Nanobody substitutions against Stage V sporulation protein S from Moorella

Target sequence: MDVLKVSASTDPSKLSGAISAVVRGSGEVAVTAMGAQAVFNAVRGIAIARGRALVEGSDFDVKFMFRPLRLDGGDRERSAIKFVVKKVDAAAE

Starting nanobody, numbered sequentially rather than by an antibody scheme: QVQLQESGGGLVQPGGSLRLSCAASGSTFSIKYMGWYRQPPGKQREWVATISKDGTAWYADSVKGRFAISRDNAKNTVYLQMNDLKPEDTAVYYCNAELRFRASWGQGTQVTVSS

In silico complex, binder last:
């Protein structure tokens, strides 16, 4: 499964383009974000990409979880949020 | 309407390089993103790389550090530089252009990595 790393400076609109591209290829993508702004950017990117999917007759199944990360060179462990996005058929009405 | 034409595929030995090109024509001002997908023999199509209009690029994990996507907006052309090619990179490579509510696809170009 391909993983898109999101930062506080990530443009959600461009991220949505990458999400749509990966989902078009394999039907699934992981999005990882650490910190409040990065998580907000990830959620916005997924929501925008979902809007495109709905027009095309698809929807997303989105699950999310904590992922522990170690900072390079540090003795601190931080948590990231991992979103798992899967393409599904849009529900009838 | 947008038409896409790929070129640059071929047979190459492991460790070799190829450069794919995809020229877009038609209503190209509507293109937001261009990218490359590949379909290995007997497998599903998979995403390789995507580039935005301003040159921001994303790569599949399997190709990071070996492949580079670039874009010449004046020529409406996207390129895929493929280095350190491996037998696993053997596939038909498709160019894609994302429009507002649909994608346009090329016909594909074969890349074969074999000794």
């Amino acid at each position: 499964m391909d993983v898109l790393k999101v930062s506080a400076s990530t443009d959600p609109s461009k991220l949505s383009g990458a999400i749509s591209a990966v989902v078009r290829g394999s039907g699934e993508v992981a999005v990882t974000a650490m910190g409040a702004q990065a998580v907000f950017n990830a959620v916005r990117g997924i929501a925008i990409a979902r809007g495109r999917a709905l027009v095309e007759g698809s929807d997303f199944d989105v699950k999310f979880m904590f992922r522990p990360l170690r900072l390079d060179g540090g003795d601190r462990e931080r948590s990231a949020i991992k979103f798992v996005v899967k393409k599904v058929d849009a529900a009838a009405e | 309407q947008v038409q896409l034409q790929e070129s640059g595929g071929g047979l190459v030995q492991p460790g070799g390089s190829l450069r794919l090109s995809c020229a877009a024509s038609g209503s190209t001002f509507s293109i937001k993103y261009m990218g490359w997908y590949r379909q290995p023999p007997g497998k599903q199509r998979e995403w390789v790389a995507t580039i935005s209009k301003d040159g921001t690029a994303w790569y599949a994990d399997s190709v990071k550090g070996r492949f580079a996507i670039s874009r010449d907006n004046a020529k409406n052309t996207v390129y895929l530089q493929m280095n350190d090619l491996k037998p696993e990179d053997t596939a038909v490579y498709y160019c894609n252009a994302e429009l507002r509510f649909r994608a346009s696809w090329g016909q594909g170009t074969q890349v074969t990595v074999s000794s």

All structures and binding outcomes described here were computed, not measured.

1. The first mutant combined K32E in the binder's CDR1 with S52E in CDR2. K32 had no consistent contact with the target, and S52 only grazed target K14. This mutant was one to drop, as it was predicted to bind worse than the starting design. It could not be placed on the target reliably. A glutamate near a lysine might seem attractive, but charged groups are costly to strip of water unless they meet a well-placed partner. Neither substitution could be blamed individually.

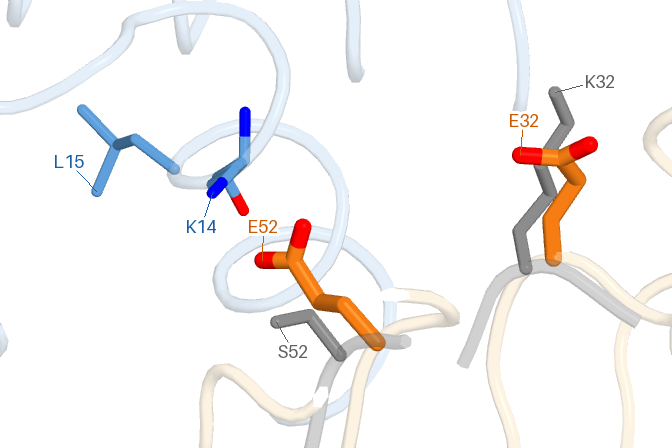
Binder substitutions K32E and S52E with target K14 and L15, showing old side chains in gray, new ones in orange and target residues in blue. Each close-up shows one of several predicted models, with close polar atoms joined by dashes; the text counts only contacts that most of the models share.

2. Y33D replaced a CDR1 tyrosine that hydrogen-bonded to the backbone of target S13 and lay against target K14 and G17. Predicted binding by this mutant trailed far behind that of the running best, still the starting design. No dependable binding arrangement emerged. Glycine leaves a flat patch on a helix that a ring can cover, and a short, charged aspartate was probably a poor cover for G17.

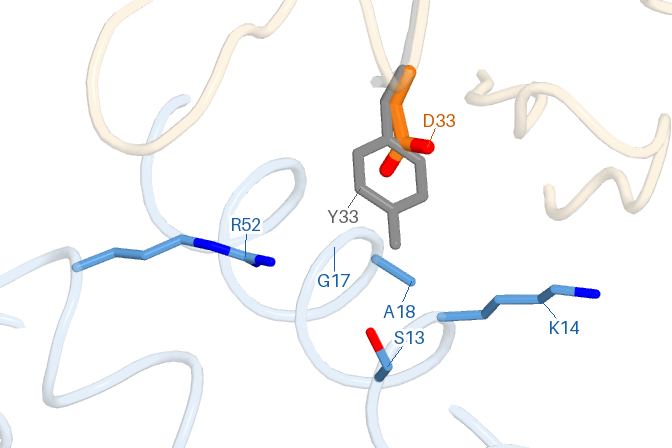
Binder Y33D, overlaid on the earlier design's pose, with target S13, K14, G17, A18 and R52.

3. T50L in CDR2 came together with R102T in CDR3. Binder T50 rested on target A21, while binder R102 only brushed target E56. Once both were introduced, the nanobody became a much weaker binder in the prediction, and its position on the target was uncertain. Leucine may have been too large for the space over A21, although a contribution from R102T could not be excluded.

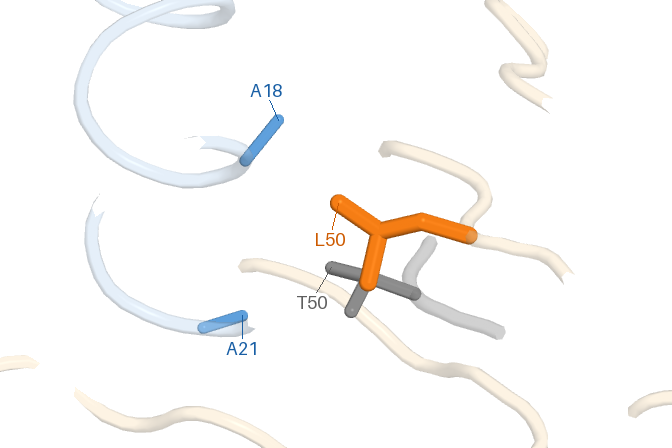
Binder T50L with target A18 and A21.

4. E98D shortened a CDR3 side chain that formed a salt bridge with target R24. In this mutant, the binder's modelled hold on the target was stronger, and it became the running best. D98 kept the bridge to R24 and added one to target R52. The charge was unchanged, so the gain probably came from geometry: with one methylene fewer, the carboxylate could sit within reach of both arginines.

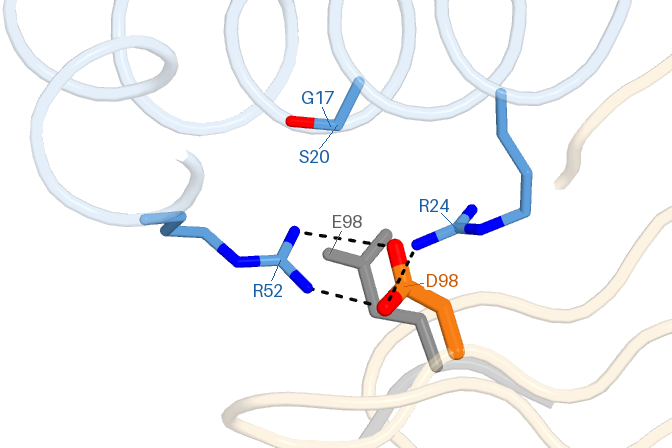
Binder E98D with target G17, S20, R24 and R52.

5. F101K changed a CDR3 phenylalanine that leaned on target V55. This was a mutant to discard, with far worse predicted binding than the running best. The model gave it no trustworthy placement. Lysine might have been expected to pair with the neighbouring target E56, but it removed a hydrophobic ring and put positive charge on a loop facing target arginines. Either effect could have accounted for the result.

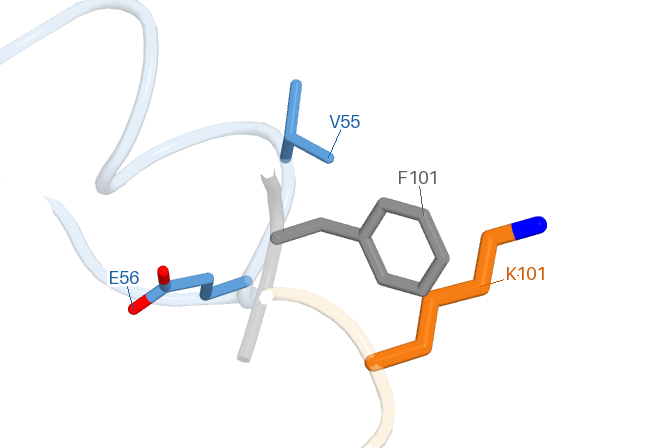
Binder F101K, overlaid on the earlier design's pose, with target V55 and E56.

6. Y33F removed the hydroxyl from the CDR1 tyrosine, which in the running best hydrogen-bonded to the backbone of target S13 and covered target G17. Computed binding by this mutant surpassed that of the running best, so Y33F was carried forward with E98D. F33 lost the hydrogen bond but lay against both K14 and G17 of the target. The ring was apparently the useful part. A hydrogen bond to the target replaces one to water, so it can be worth less than it looks.

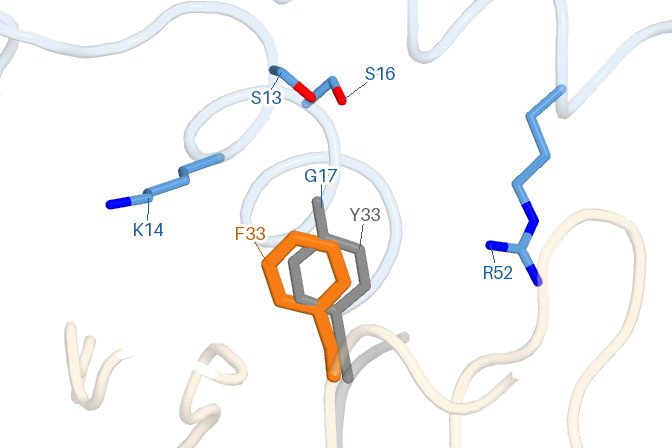
Binder Y33F with target S13, K14, S16, G17 and R52.

7. T56Q and W58I were made together in CDR2. Binder T56 made only glancing contact with target K14, whereas binder W58 sat against target K14 and A18. With these substitutions, the nanobody was predicted to become a much weaker binder, and no convincing complex was found. The likelier cause was W58I, since a compact, branched isoleucine cannot reproduce the broad face of tryptophan, but this pair alone could not establish that.

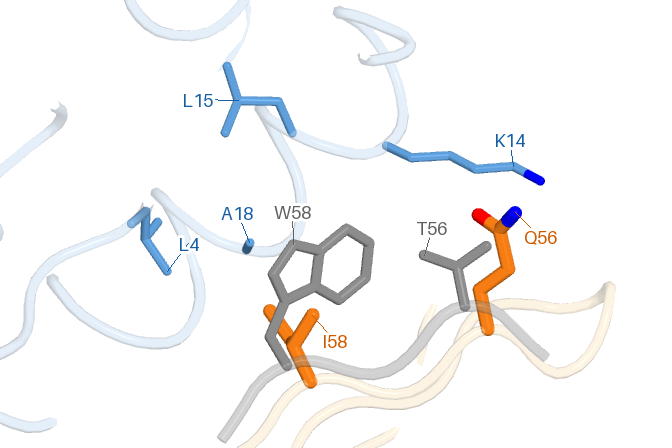
Binder T56Q and W58I with target L4, K14, L15 and A18.

8. W58F put a smaller aromatic ring in place of the same tryptophan over target K14 and A18. The binder's predicted hold on the target was essentially unchanged, and the running best kept W58. F58 touched the same target residues. This suggested that a flat aromatic surface mattered here more than the full size of tryptophan or its ring nitrogen.

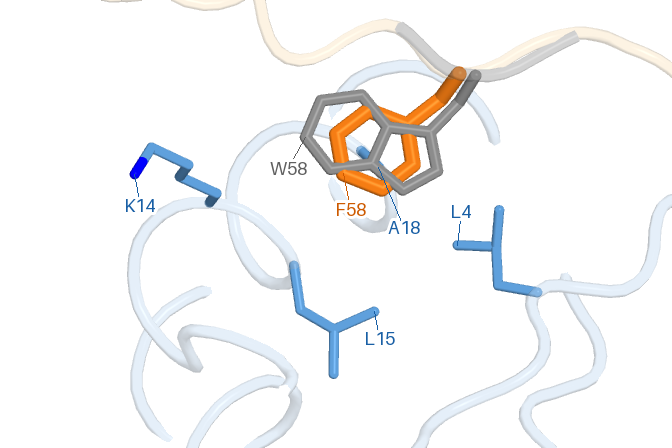
Binder W58F with target L4, K14, L15 and A18.

9. F33D in CDR1 was paired with S52E in CDR2. Binder F33 lay on target K14 and G17, and binder S52 was just at the edge of K14. The pair was one to drop, with far poorer predicted binding than the running best and no reliable docking position. Aspartate at 33 had already been very damaging by itself in the second mutant, so losing the ring may have been enough. The separate effect of S52E remained unknown.

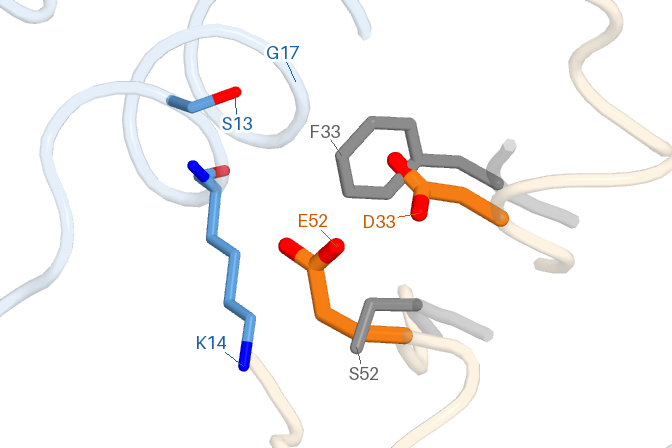
Binder F33D and S52E with target S13, K14 and G17.

10. F33E placed a longer acidic side chain where the ring had covered target K14 and G17. Modelled binding fell far short of that of the running best. The nanobody shifted on the target, and E33 merely skimmed target S13. Binder Y37 lost its packing against target R24, and binder L99 lost its backbone hydrogen bond to target R52. The shift also separated the like charges of binder D61 and target D2, which evidently did not compensate. The ring at 33 seemed to help seat the whole interface.

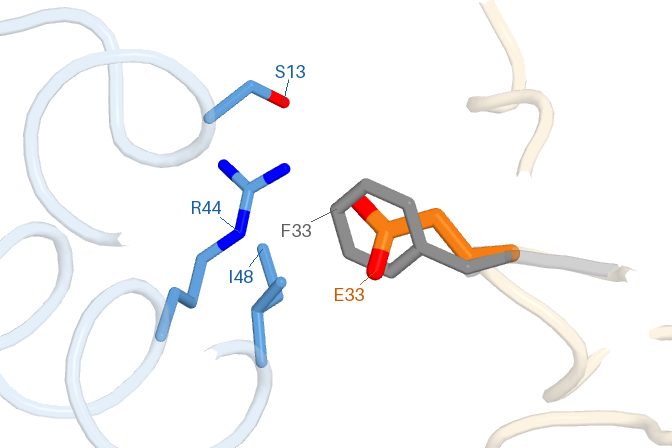
Binder F33E, with the earlier binder overlaid, and target S13, R44 and I48.

11. T56Q was next made alone, at the CDR2 position that grazed target K14. Once it was introduced, the nanobody was predicted to be neither a tighter nor a weaker binder, and T56 was retained. Q56 was just as marginal a neighbour of K14, as might be expected at the rim of an interface. This pointed to W58I as the main cause of the loss in the seventh mutant.

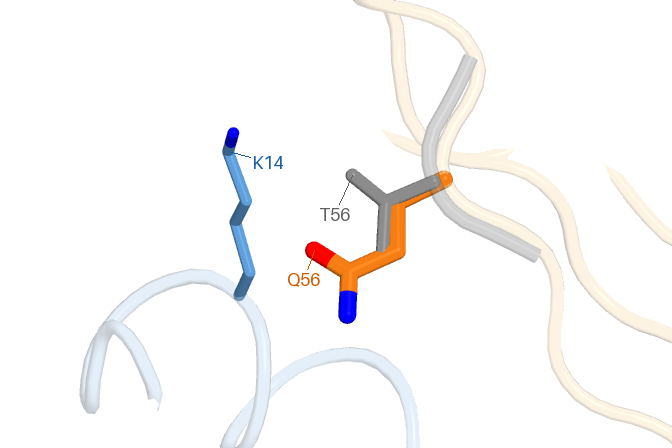
Binder T56Q with target K14.

12. D54S replaced the CDR2 aspartate that formed a salt bridge with target K14. In this mutant, the computed hold on the target was much weaker, and the binder had no well-defined position. Serine can hydrogen-bond but offers no charge to a lysine, so the bridge was probably an important anchor. Acids at binder position 33, also near K14, had fared badly, suggesting that the exact placement of the charge mattered.

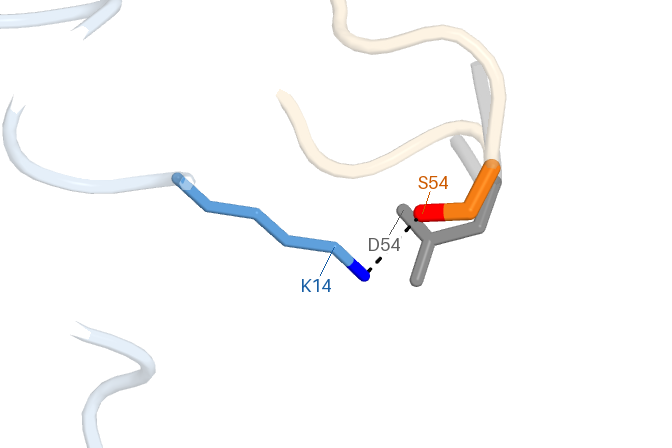
Binder D54S with target K14.

13. F33H exchanged the phenyl ring over target K14 and G17 for a smaller, polar ring. The prediction was no gain and no loss, so F33 stayed. H33 preserved the packing on both residues and added a hydrogen bond to the backbone of target K14. That bond may only have offset the cost of burying a more polar group. Tyrosine, phenylalanine and histidine were all accommodated here, unlike either acid, which implicated ring shape.

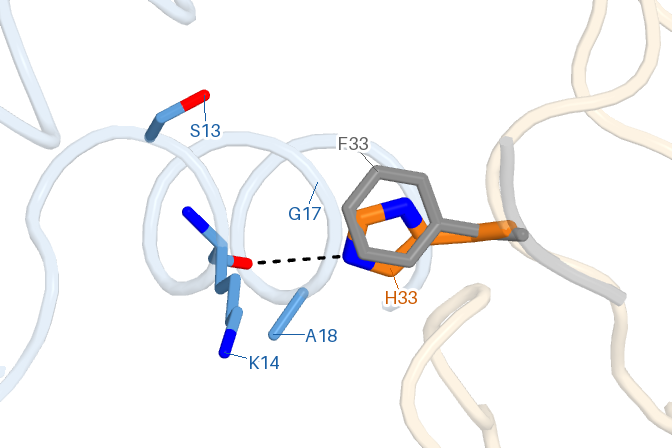
Binder F33H with target S13, K14, G17 and A18.

14. T50D introduced an acid in place of the CDR2 threonine resting on target A21. Predicted binding trailed that of the running best by a wide margin, and no credible arrangement of the complex was obtained. The methyl group of alanine offers nothing to a carboxylate, so the charge was probably buried without a partner. Together with the mutant containing T50L, this hinted at a snug site suited to a small, uncharged residue.

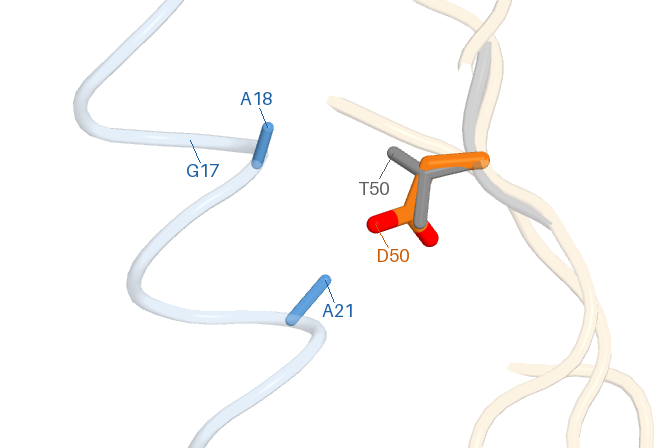
Binder T50D, overlaid on the earlier design's pose, with target G17, A18 and A21.

15. S52F in CDR2 was combined with R102G in CDR3. Binder S52 scarcely reached target K14, and binder R102 now made a backbone hydrogen bond to target R52. With both introduced, the nanobody became a tighter binder in the model, and both were carried forward. F52 lay against target K14 and G17, while G102 kept the backbone bond. Binder W47 gained contact with target L4, and binder W58 with target T10 and L15. In exchange, binder F33 and W58 lost touch with K14, and binder Y37 lost a hydrogen bond to target R24. The new ring may have covered the helix more fully, and removing the arginine may have eased repulsion from target R52, but the two contributions were not separated.

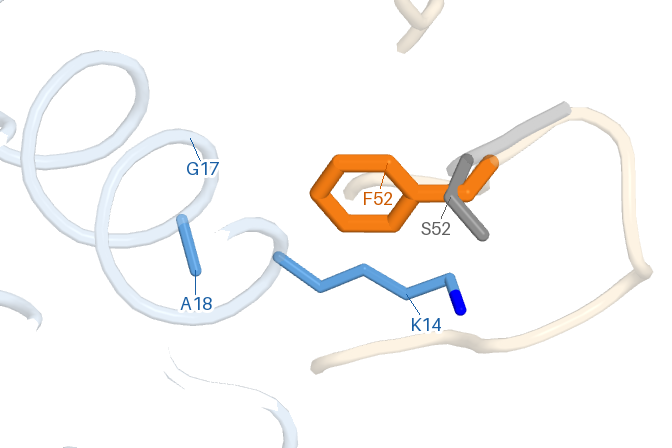
Binder S52F with target K14, G17 and A18.

16. A103I enlarged a CDR3 residue that touched target R24. The binder's predicted hold on the target was about the same, and A103 was kept. I103 also lay against R24. Binder D61 gained a backbone hydrogen bond to target D2, although this brought their like charges close. Binder T50 lost contact with target A21, and binder L99 lost its backbone bond to target R52. These gains and losses may have roughly cancelled.

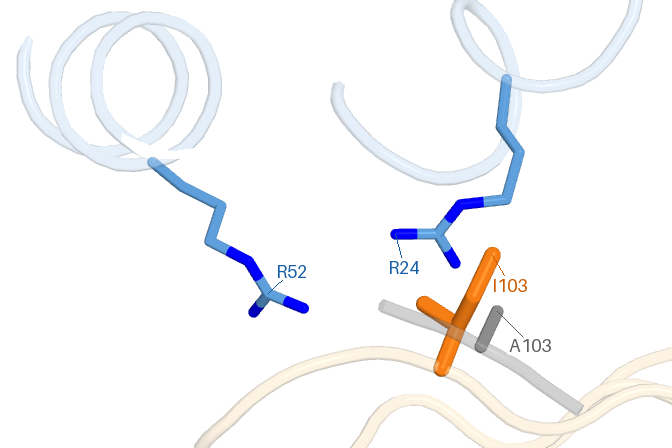
Binder A103I with target R24 and R52.

The best design overall carried Y33F, S52F, E98D and R102G. It was predicted to bind far better than the starting nanobody, with a confidently modelled interface.

Final sequence: QVQLQESGGGLVQPGGSLRLSCAASGSTFSIKFMGWYRQPPGKQREWVATIFKDGTAWYADSVKGRFAISRDNAKNTVYLQMNDLKPEDTAVYYCNADLRFGASWGQGTQVTVSS

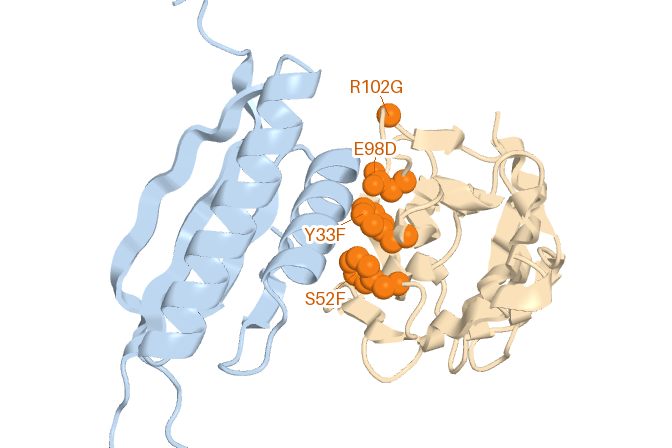
The final complex, with the target in pale blue, the binder in pale orange and side chains that differ from the start as orange spheres.

The predictions favored a binder that covered the target helix from K14 to G25 with aromatic side chains. Binder position 33 needed a ring over target G17, with phenylalanine or histidine preferred, and position 58 suited tryptophan or phenylalanine over target A18. Phenylalanine at 52 added cover over target K14 and G17, though it was tested only alongside glycine at 102. The small T50 suited target A21. Framework residues Y37, W47 and W105 completed the surface around target A21, V22 and R24, but were never varied.

The predictions also favored precisely placed acids: binder D54 for target K14, and binder D98, rather than glutamate, between target R24 and R52. Binder positions 56 and 103 tolerated the larger residues tried, without benefit. The changes to avoid were acids at 33 or 50, loss of the charge at 54, lysine in place of F101 and, less certainly, leucine at 50 or isoleucine at 58.